Designing a minibinder against a PadR family regulator

Arginine and tyrosine pose a mixed problem for a binder, because each combines a polar tip that needs a partner with a carbon surface that can be buried. The site considered here, on a PadR family transcriptional regulator from Couchioplanes caeruleus, presented both, along with an aspartate and several very small residues. Every structure and binding outcome below was computed rather than measured.

Target sequence: MDTTQLLKGVLDLAVLAALREDDGYGYDILRRLRTAGLAEVGDASVYGTLRRLFNAGLLNTYVVPSIEGPHRKYYALNSAGQAELERSGKIWNEFASTMNDLLCERGTA

Starting binder, 68 residues: GKIELIGFYIDEYGATVAVKNPEKALKKLRFLLRDYKIKIEVEEEGDNFIVEIISKDAIEITADDLLQ

Predicted starting complex, target first:
């Protein structure tokens, strides 16, 4: 199992978490995830996840006009997206706690 | 010609294709998806292009289909 395989299971949650603090466009979200430590996350996966979350009713979109460049399509969590982030985050926290306990029996108890 | 595929993602709502040459990818995608009702959007991202395919019906293509 590598980081790419692990990420496939949680990319929705990662994208929702990145949008929690501020709205963003696709490349912006990709950069946030990579800066947070998910250096191997791919462009197509992030843009595709944003589209899927939007189509699932968890995000709103809007266009920001640009004086000097192309307009950007921004994504924002809506109320359903906030609720899903909280729900999935809780599940992740419980799962991660279990895995950490299994992996770090003597080091961190 | 040969498509330089950077990344590929697909789900029940459509597909996302990251490529260096969007014109070649679009030609192949339009052929592969000719029987679907789709909308295609293209966004430039640095040196790459992001091709978004939006479909109401689940589409059945793979990265290998694009590379042939």
């Amino acid at each position: 199992m590598d980081t790419t395989q692990l990420l496939k299971g949680v990319l929705d949650l990662a994208v929702l978490a990145a949008l929690r603090e501020d709205d963003g466009y696709g490349y912006d979200i990709l950069r946030r995830l990579r800066t947070a430590g998910l250096a191997e996350v791919g462009d197509a996966s992030v843009y595709g996840t944003l589209r899927r979350l939007f189509n699932a009713g968890l995000l709103n979109t809007y266009v920001v006009p640009s004086i000097e460049g192309p307009h950007r399509k921004y994504y924002a969590l809506n109320s359903a997206g906030q609720a899903e982030l909280e729900r999935s985050g809780k599940i992740w926290n419980e799962f991660a706690s279990t895995m950490n306990d299994l992996l770090c029996e003597r080091g961190t108890a | 010609g040969k498509i330089e595929l950077i990344g590929f993602y697909i789900d029940e709502y459509g597909a996302t294709v990251a490529v260096k040459n969007p014109e070649k990818a679009l030609k192949k995608l339009r052929f592969l998806l000719r029987d679907y009702k789709i909308k295609i959007e293209v966004e430039e991202e640095g040196d790459n292009f992001i091709v978004e395919i939006i479909s109401k019906d689940a589409i059945e293509i793979t990265a290998d289909d694009l590379l042939q």

The starting binder laid its strands against a helical surface of the target. Binder D11 and E52 formed salt bridges with target R51, which also hydrogen bonded to T16 and the backbone of G14 and A15. Binder Y9 covered target A44, S45 and G48, and joined D11 and Y13 in engaging target R52. Binder E45 and I50 rested on target Y47. Each step applied one or more swaps to the template, the best binder up to that point.

Step 1. Our model estimated that Y13P+T16I+E43S diminished binding. No reliable pose emerged. Proline removed the ring that lay against target R52 and N55, and isoleucine lacked the hydroxyl with which T16 could bond to target R51. Either loss may have mattered, while binder E43 had only grazed the target.

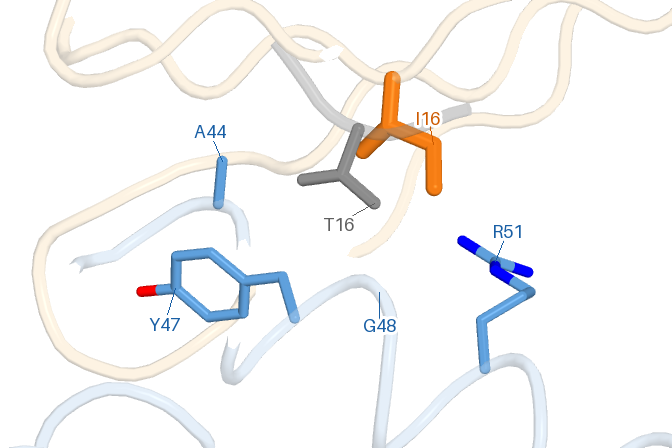
T16I beside target A44, Y47, G48 and R51, with the old side chain gray, the new one orange and target residues blue. Throughout, dashed lines are the polar contacts of just the one model drawn; some don't hold up in repeat predictions, and the text doesn't count them.

Step 2. With Y13Q+T16Q+I53A, predicted binding went down. The model could not place this variant with confidence. Glutamine can hydrogen bond, but it is a poor copy of either a flat ring or a short hydroxyl side chain. Binder I53 hardly reached target R51, so its swap may have acted through the fold, if at all.

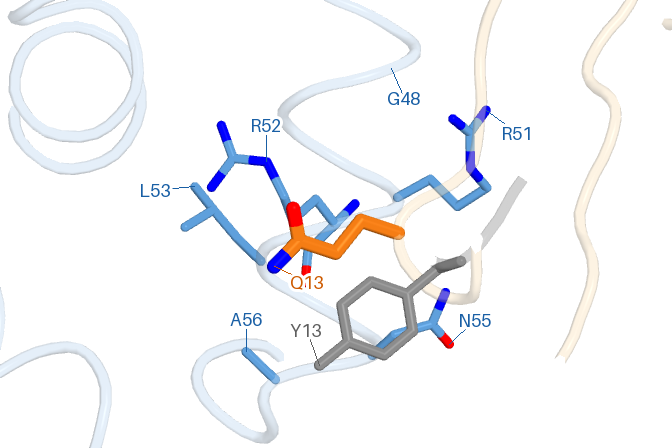
Y13Q, laid onto the earlier design's pose, near target R51, R52 and N55.

Step 3. Relative to the template, Y9W+G14Y+E52F seemed in the model to disfavor complex formation. The pose was uncertain. All three swaps added bulk, and they put at risk three polar links: binder Y9 to target R52, and the G14 backbone and E52 carboxylate to target R51.

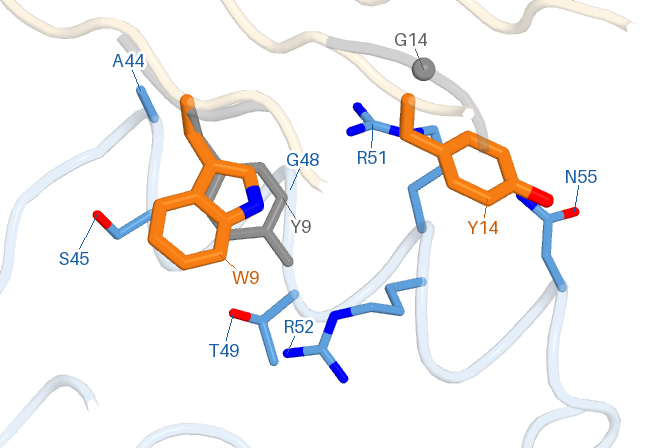
Y9W and G14Y, laid onto the earlier design's pose, near target A44, G48, R51 and R52.

Step 4. For the binder carrying I54V, predicted association was disfavored relative to the template. Removing a single carbon left no dependable pose. Since I54 had only brushed target R51, the contacts did not explain the result, and the starting binder remained the template.

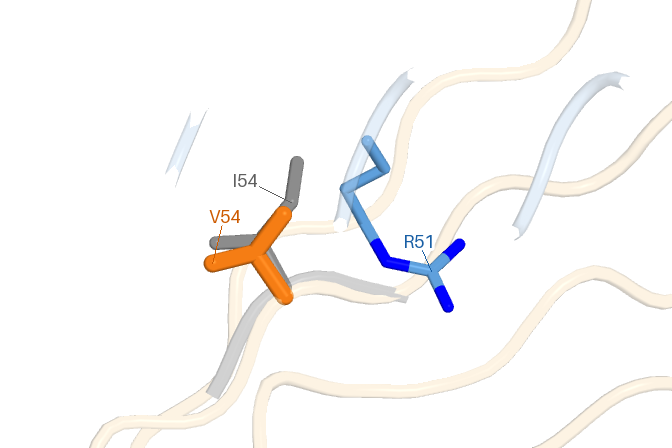
I54V, laid onto the earlier design's pose, near target R51.

Step 5. Our model estimated that G46P+I54Y greatly boosted binding, and this variant became the template. Binder G46 had made no steady contact, whereas proline packed against target Y27 and probably stiffened its loop. Binder Y54 lay against target R51 and hydrogen bonded to K73, using both its ring and its polar tip. Binder E45 and I50 also gained contact with target D43. The credit belonged to the pair, since neither swap was tested alone.

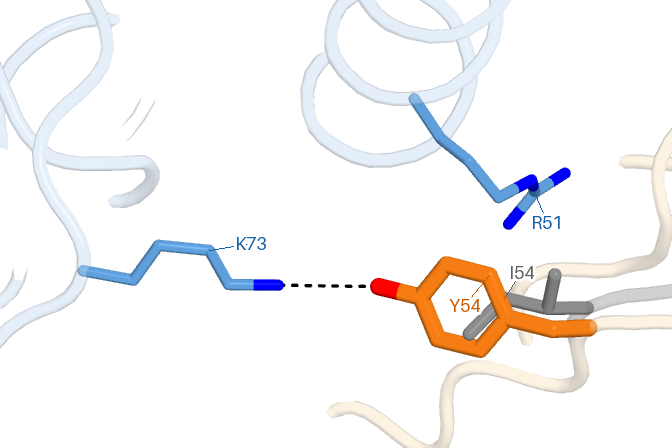
I54Y beside target R51 and K73.

Step 6. With Y13N+P46G+Y54I, predicted binding fell sharply. No convincing complex was found. The swaps undid both changes of step 5, giving up their contacts with target Y27, R51 and K73, and also removed the binder ring beside target R52 and N55.

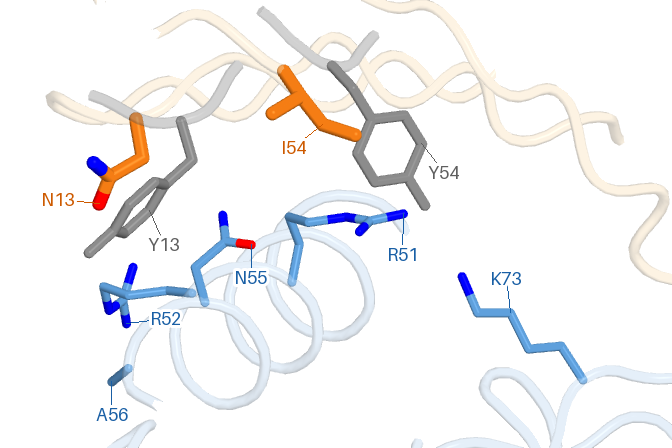
Y13N and Y54I near target R51, R52, N55 and K73.

Step 7. E44Q seemed to leave modelled complex formation about where it was, and the template was kept. Glutamate and glutamine both merely skimmed target R72, suggesting that the negative charge at binder position 44 contributed little.

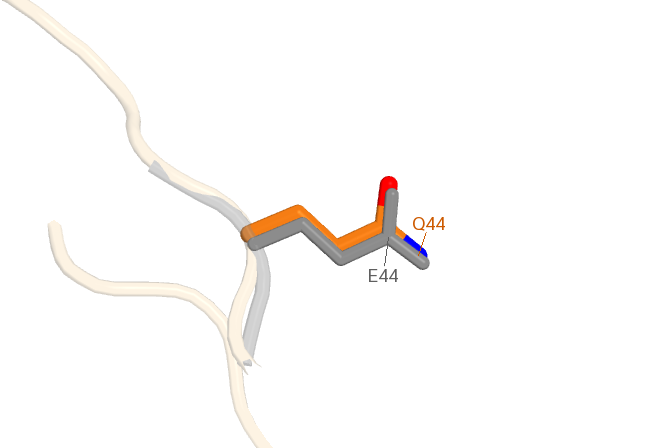
E44Q, with no target residue close enough to be drawn.

Step 8. For the binder carrying Y9V+T16V+P46G, predicted association was strongly disfavored. The model settled on no clear pose. Valine matches threonine in shape but cannot make its side-chain hydrogen bond to target R51. The variant also lacked the tyrosine that bonded to target R52 and the proline that met target Y27, so the cause could not be singled out.

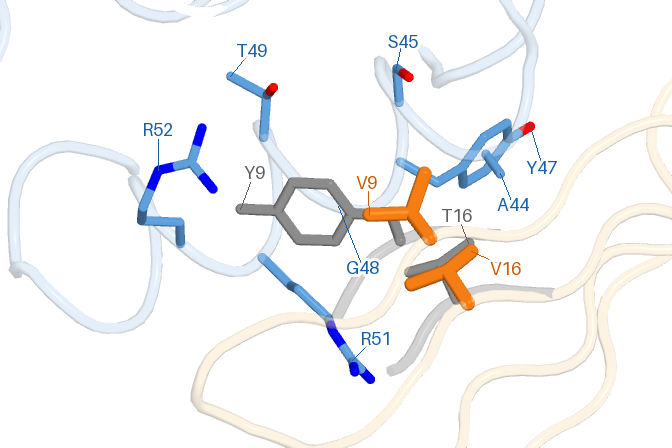
T16V and Y9V near target A44, Y47, G48, R51 and R52.

Step 9. Our model estimated that A18I+E44R+I53F greatly diminished binding. No trustworthy pose was obtained, although all three original residues had been marginal to the interface. The contacts therefore offered little explanation. Arginine may have been repelled by target R72, or the larger hydrophobic side chains may have crowded their neighbors.

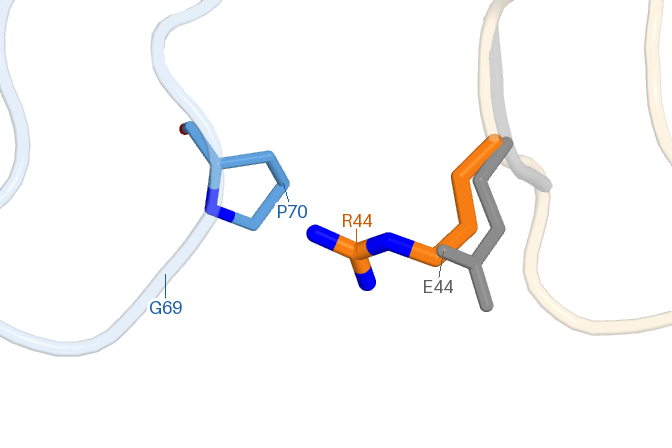
E44R, laid onto the earlier design's pose, near target G69 and P70.

Step 10. With I50Y, predicted binding dropped steeply. Yet tyrosine kept isoleucine's packing on target D43 and Y47, reached Y27 and hydrogen bonded to D43. Binder D47 also bonded to target Y27. Meanwhile, binder E45 left target D43, lost its hydrogen bond to Y47 and paired with R72. The large ring may have displaced a well-seated neighbor, at a cost the new contacts did not repay.

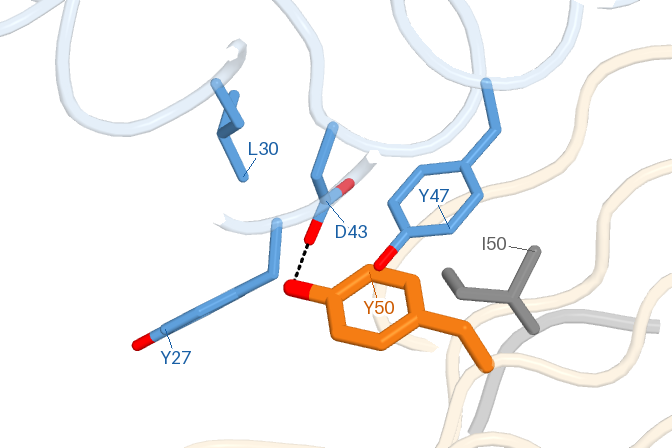
I50Y among target Y27, L30, D43 and Y47.

Step 11. Relative to the template, E45D seemed in the model to favor complex formation, and it was carried forward. Aspartate kept the packing on target Y27 and Y47 and the hydrogen bond to Y47. It no longer pressed on target D43, although the two negative charges remained close. The shorter side chain perhaps fitted more comfortably, as binder Y13 gained contact with target A56 and binder E52 with target R51.

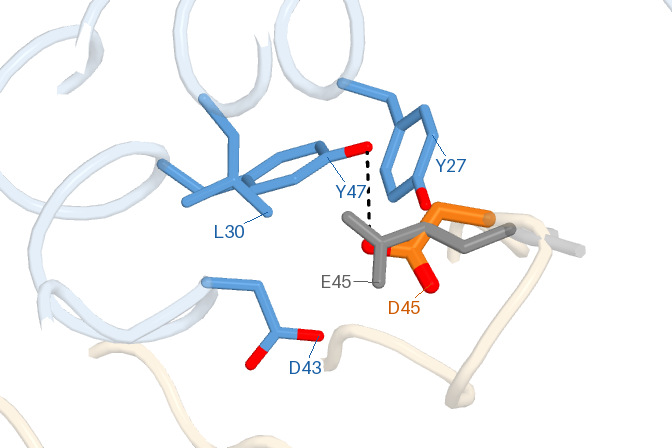
E45D among target Y27, L30, D43 and Y47.

Step 12. For the binder carrying Y9L+D45V, predicted association was less favorable than for the template. Leucine touched target A44, giving up tyrosine's contacts with S45 and G48 and its hydrogen bond to R52. Valine ended the charge clash with target D43 and still met Y27, but lost both packing and hydrogen bonding with Y47. New bonds from binder E43 to target Y47 and from the binder A15 backbone to target R51 apparently did not compensate.

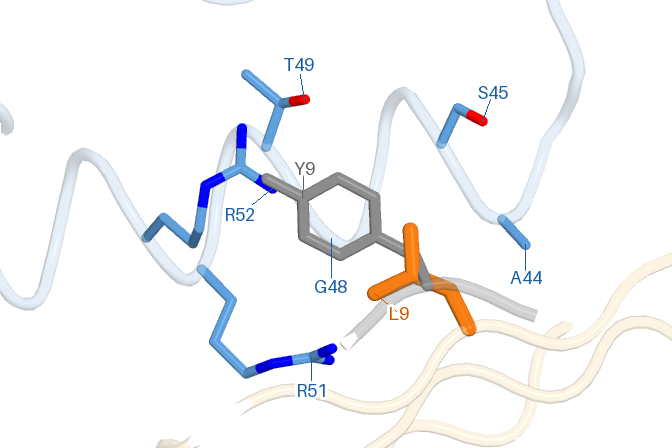
Y9L near target A44, S45, G48 and R52.

Step 13. Our model estimated that Y9S+T16S+D45N boosted binding, making this the new template. Binder N45 removed the charge clash with target D43 while keeping the hydrogen bond to Y47 and adding one to R72. Binder S16 retained the bond to target R51 and gained one to the G48 backbone. Binder S9, like leucine before it, packed only on target A44, so the tyrosine was dispensable in this combination. The two bonds gained in step 12 appeared here too. The polar groups at binder positions 16 and 45 plausibly made the difference, although no swap was isolated.

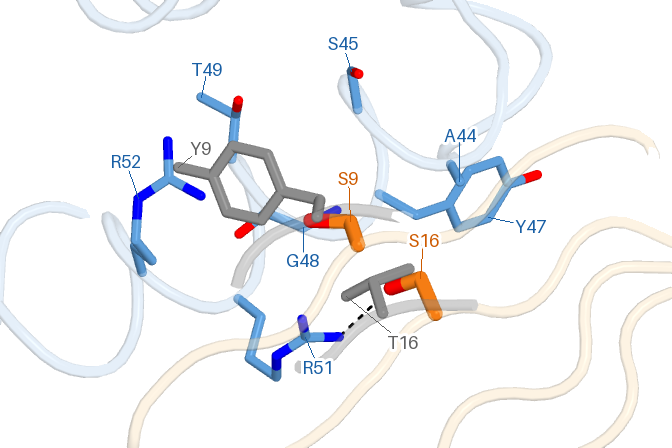
Y9S and T16S near target A44, Y47, G48, R51 and R52.

Step 14. With D11E+Y13F+P46G, predicted binding went down markedly. The variant had no well-defined pose. The first two swaps were conservative, lengthening the acid paired with target R51 and removing a hydroxyl from the ring beside R51, R52 and N55. The third took proline away from target Y27 and may have loosened the loop.

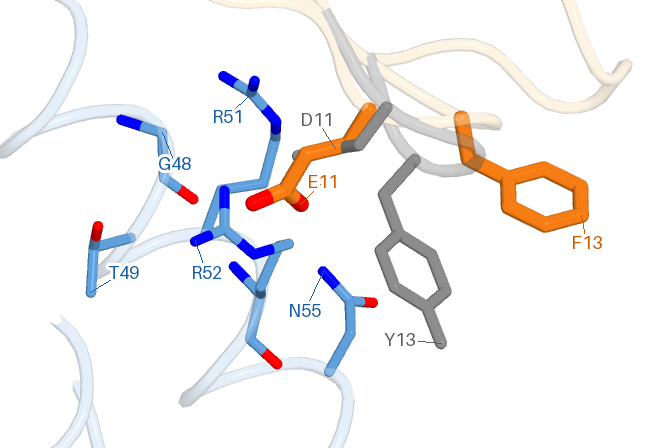
Y13F and D11E, laid onto the earlier design's pose, near target R51, R52 and N55.

Step 15. Relative to the template, Y13I+A18V+E43Q seemed in the model to disfavor complex formation. Isoleucine still touched target R51 and N55 but missed R52. Glutamine lost the hydrogen bond to target Y47 and the salt bridge to R72 that binder E43 had by then acquired. Valine packed more closely on target D43 and A44, possibly pushing binder S16 away, since that residue lost its hold on target A44 and G48.

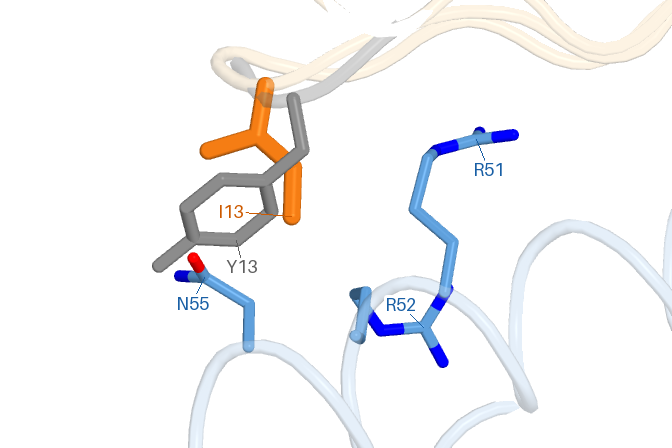
Y13I beside target R51, R52 and N55.

Step 16. For the binder carrying Y13P, predicted association was much less favorable than for the template. Tyrosine had spanned target R51, R52 and N55, whereas proline only grazed N55. A new contact between binder D11 and target G48 was small recompense. This single swap showed that position 13 mattered, probably through lost packing, though proline may also have strained the loop.

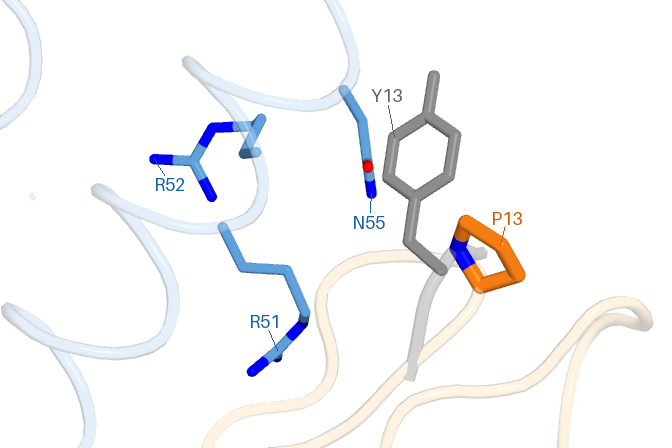
Y13P near target R51, R52 and N55.

Step 17. Our model estimated that E43T+P46G severely diminished binding. No credible pose remained. Threonine, short and neutral, could not replace glutamate's salt bridge to target R72 and might not reach Y47, while glycine surrendered the packing on target Y27. Every variant that reverted P46 fared far worse, but always alongside other swaps.

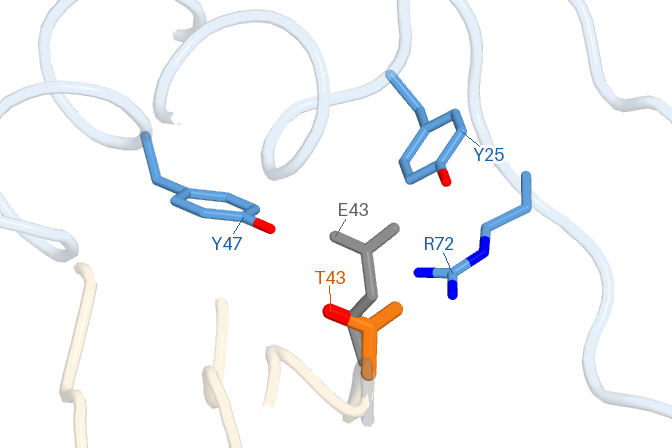
E43T, laid onto the earlier design's pose, near target Y25, Y47 and R72.

The best design was the template from step 13, which differed from the start by Y9S+T16S+E45N+G46P+I54Y. It had a confidently modelled interface and was predicted to bind far better than the starting binder.

Final sequence: GKIELIGFSIDEYGASVAVKNPEKALKKLRFLLRDYKIKIEVEENPDNFIVEIYSKDAIEITADDLLQ

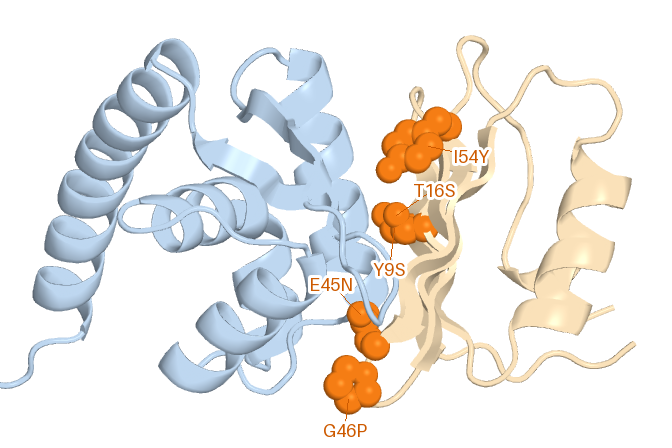
The whole final complex, with the target pale blue, the binder pale orange and side chains that differ from the start as orange spheres.

The predictions favored a binder that surrounded target R51 with complementary groups: acids at binder positions 11 and 52, backbone hydrogen bonds from 14 and 15, a small hydroxyl side chain at 16, and tyrosines at 13 and 54. The first tyrosine also covered target R52 and N55, and the second reached target K73, as did binder E41. Serine sufficed at binder position 9.

Around target Y27, D43, Y47 and R72, the predictions favored proline at binder position 46, isoleucine at 50, glutamate at 43 and a short hydrogen-bonding side chain at 45, with neutral asparagine in the best combination. Binder N48 supplied a hydrogen bond to target D43. The clearest swaps to avoid were proline at 13 and tyrosine at 50, along with valine in place of isoleucine at 54. Combined swaps also argued, less directly, against glycine at 46 and against larger or nonpolar side chains at 16.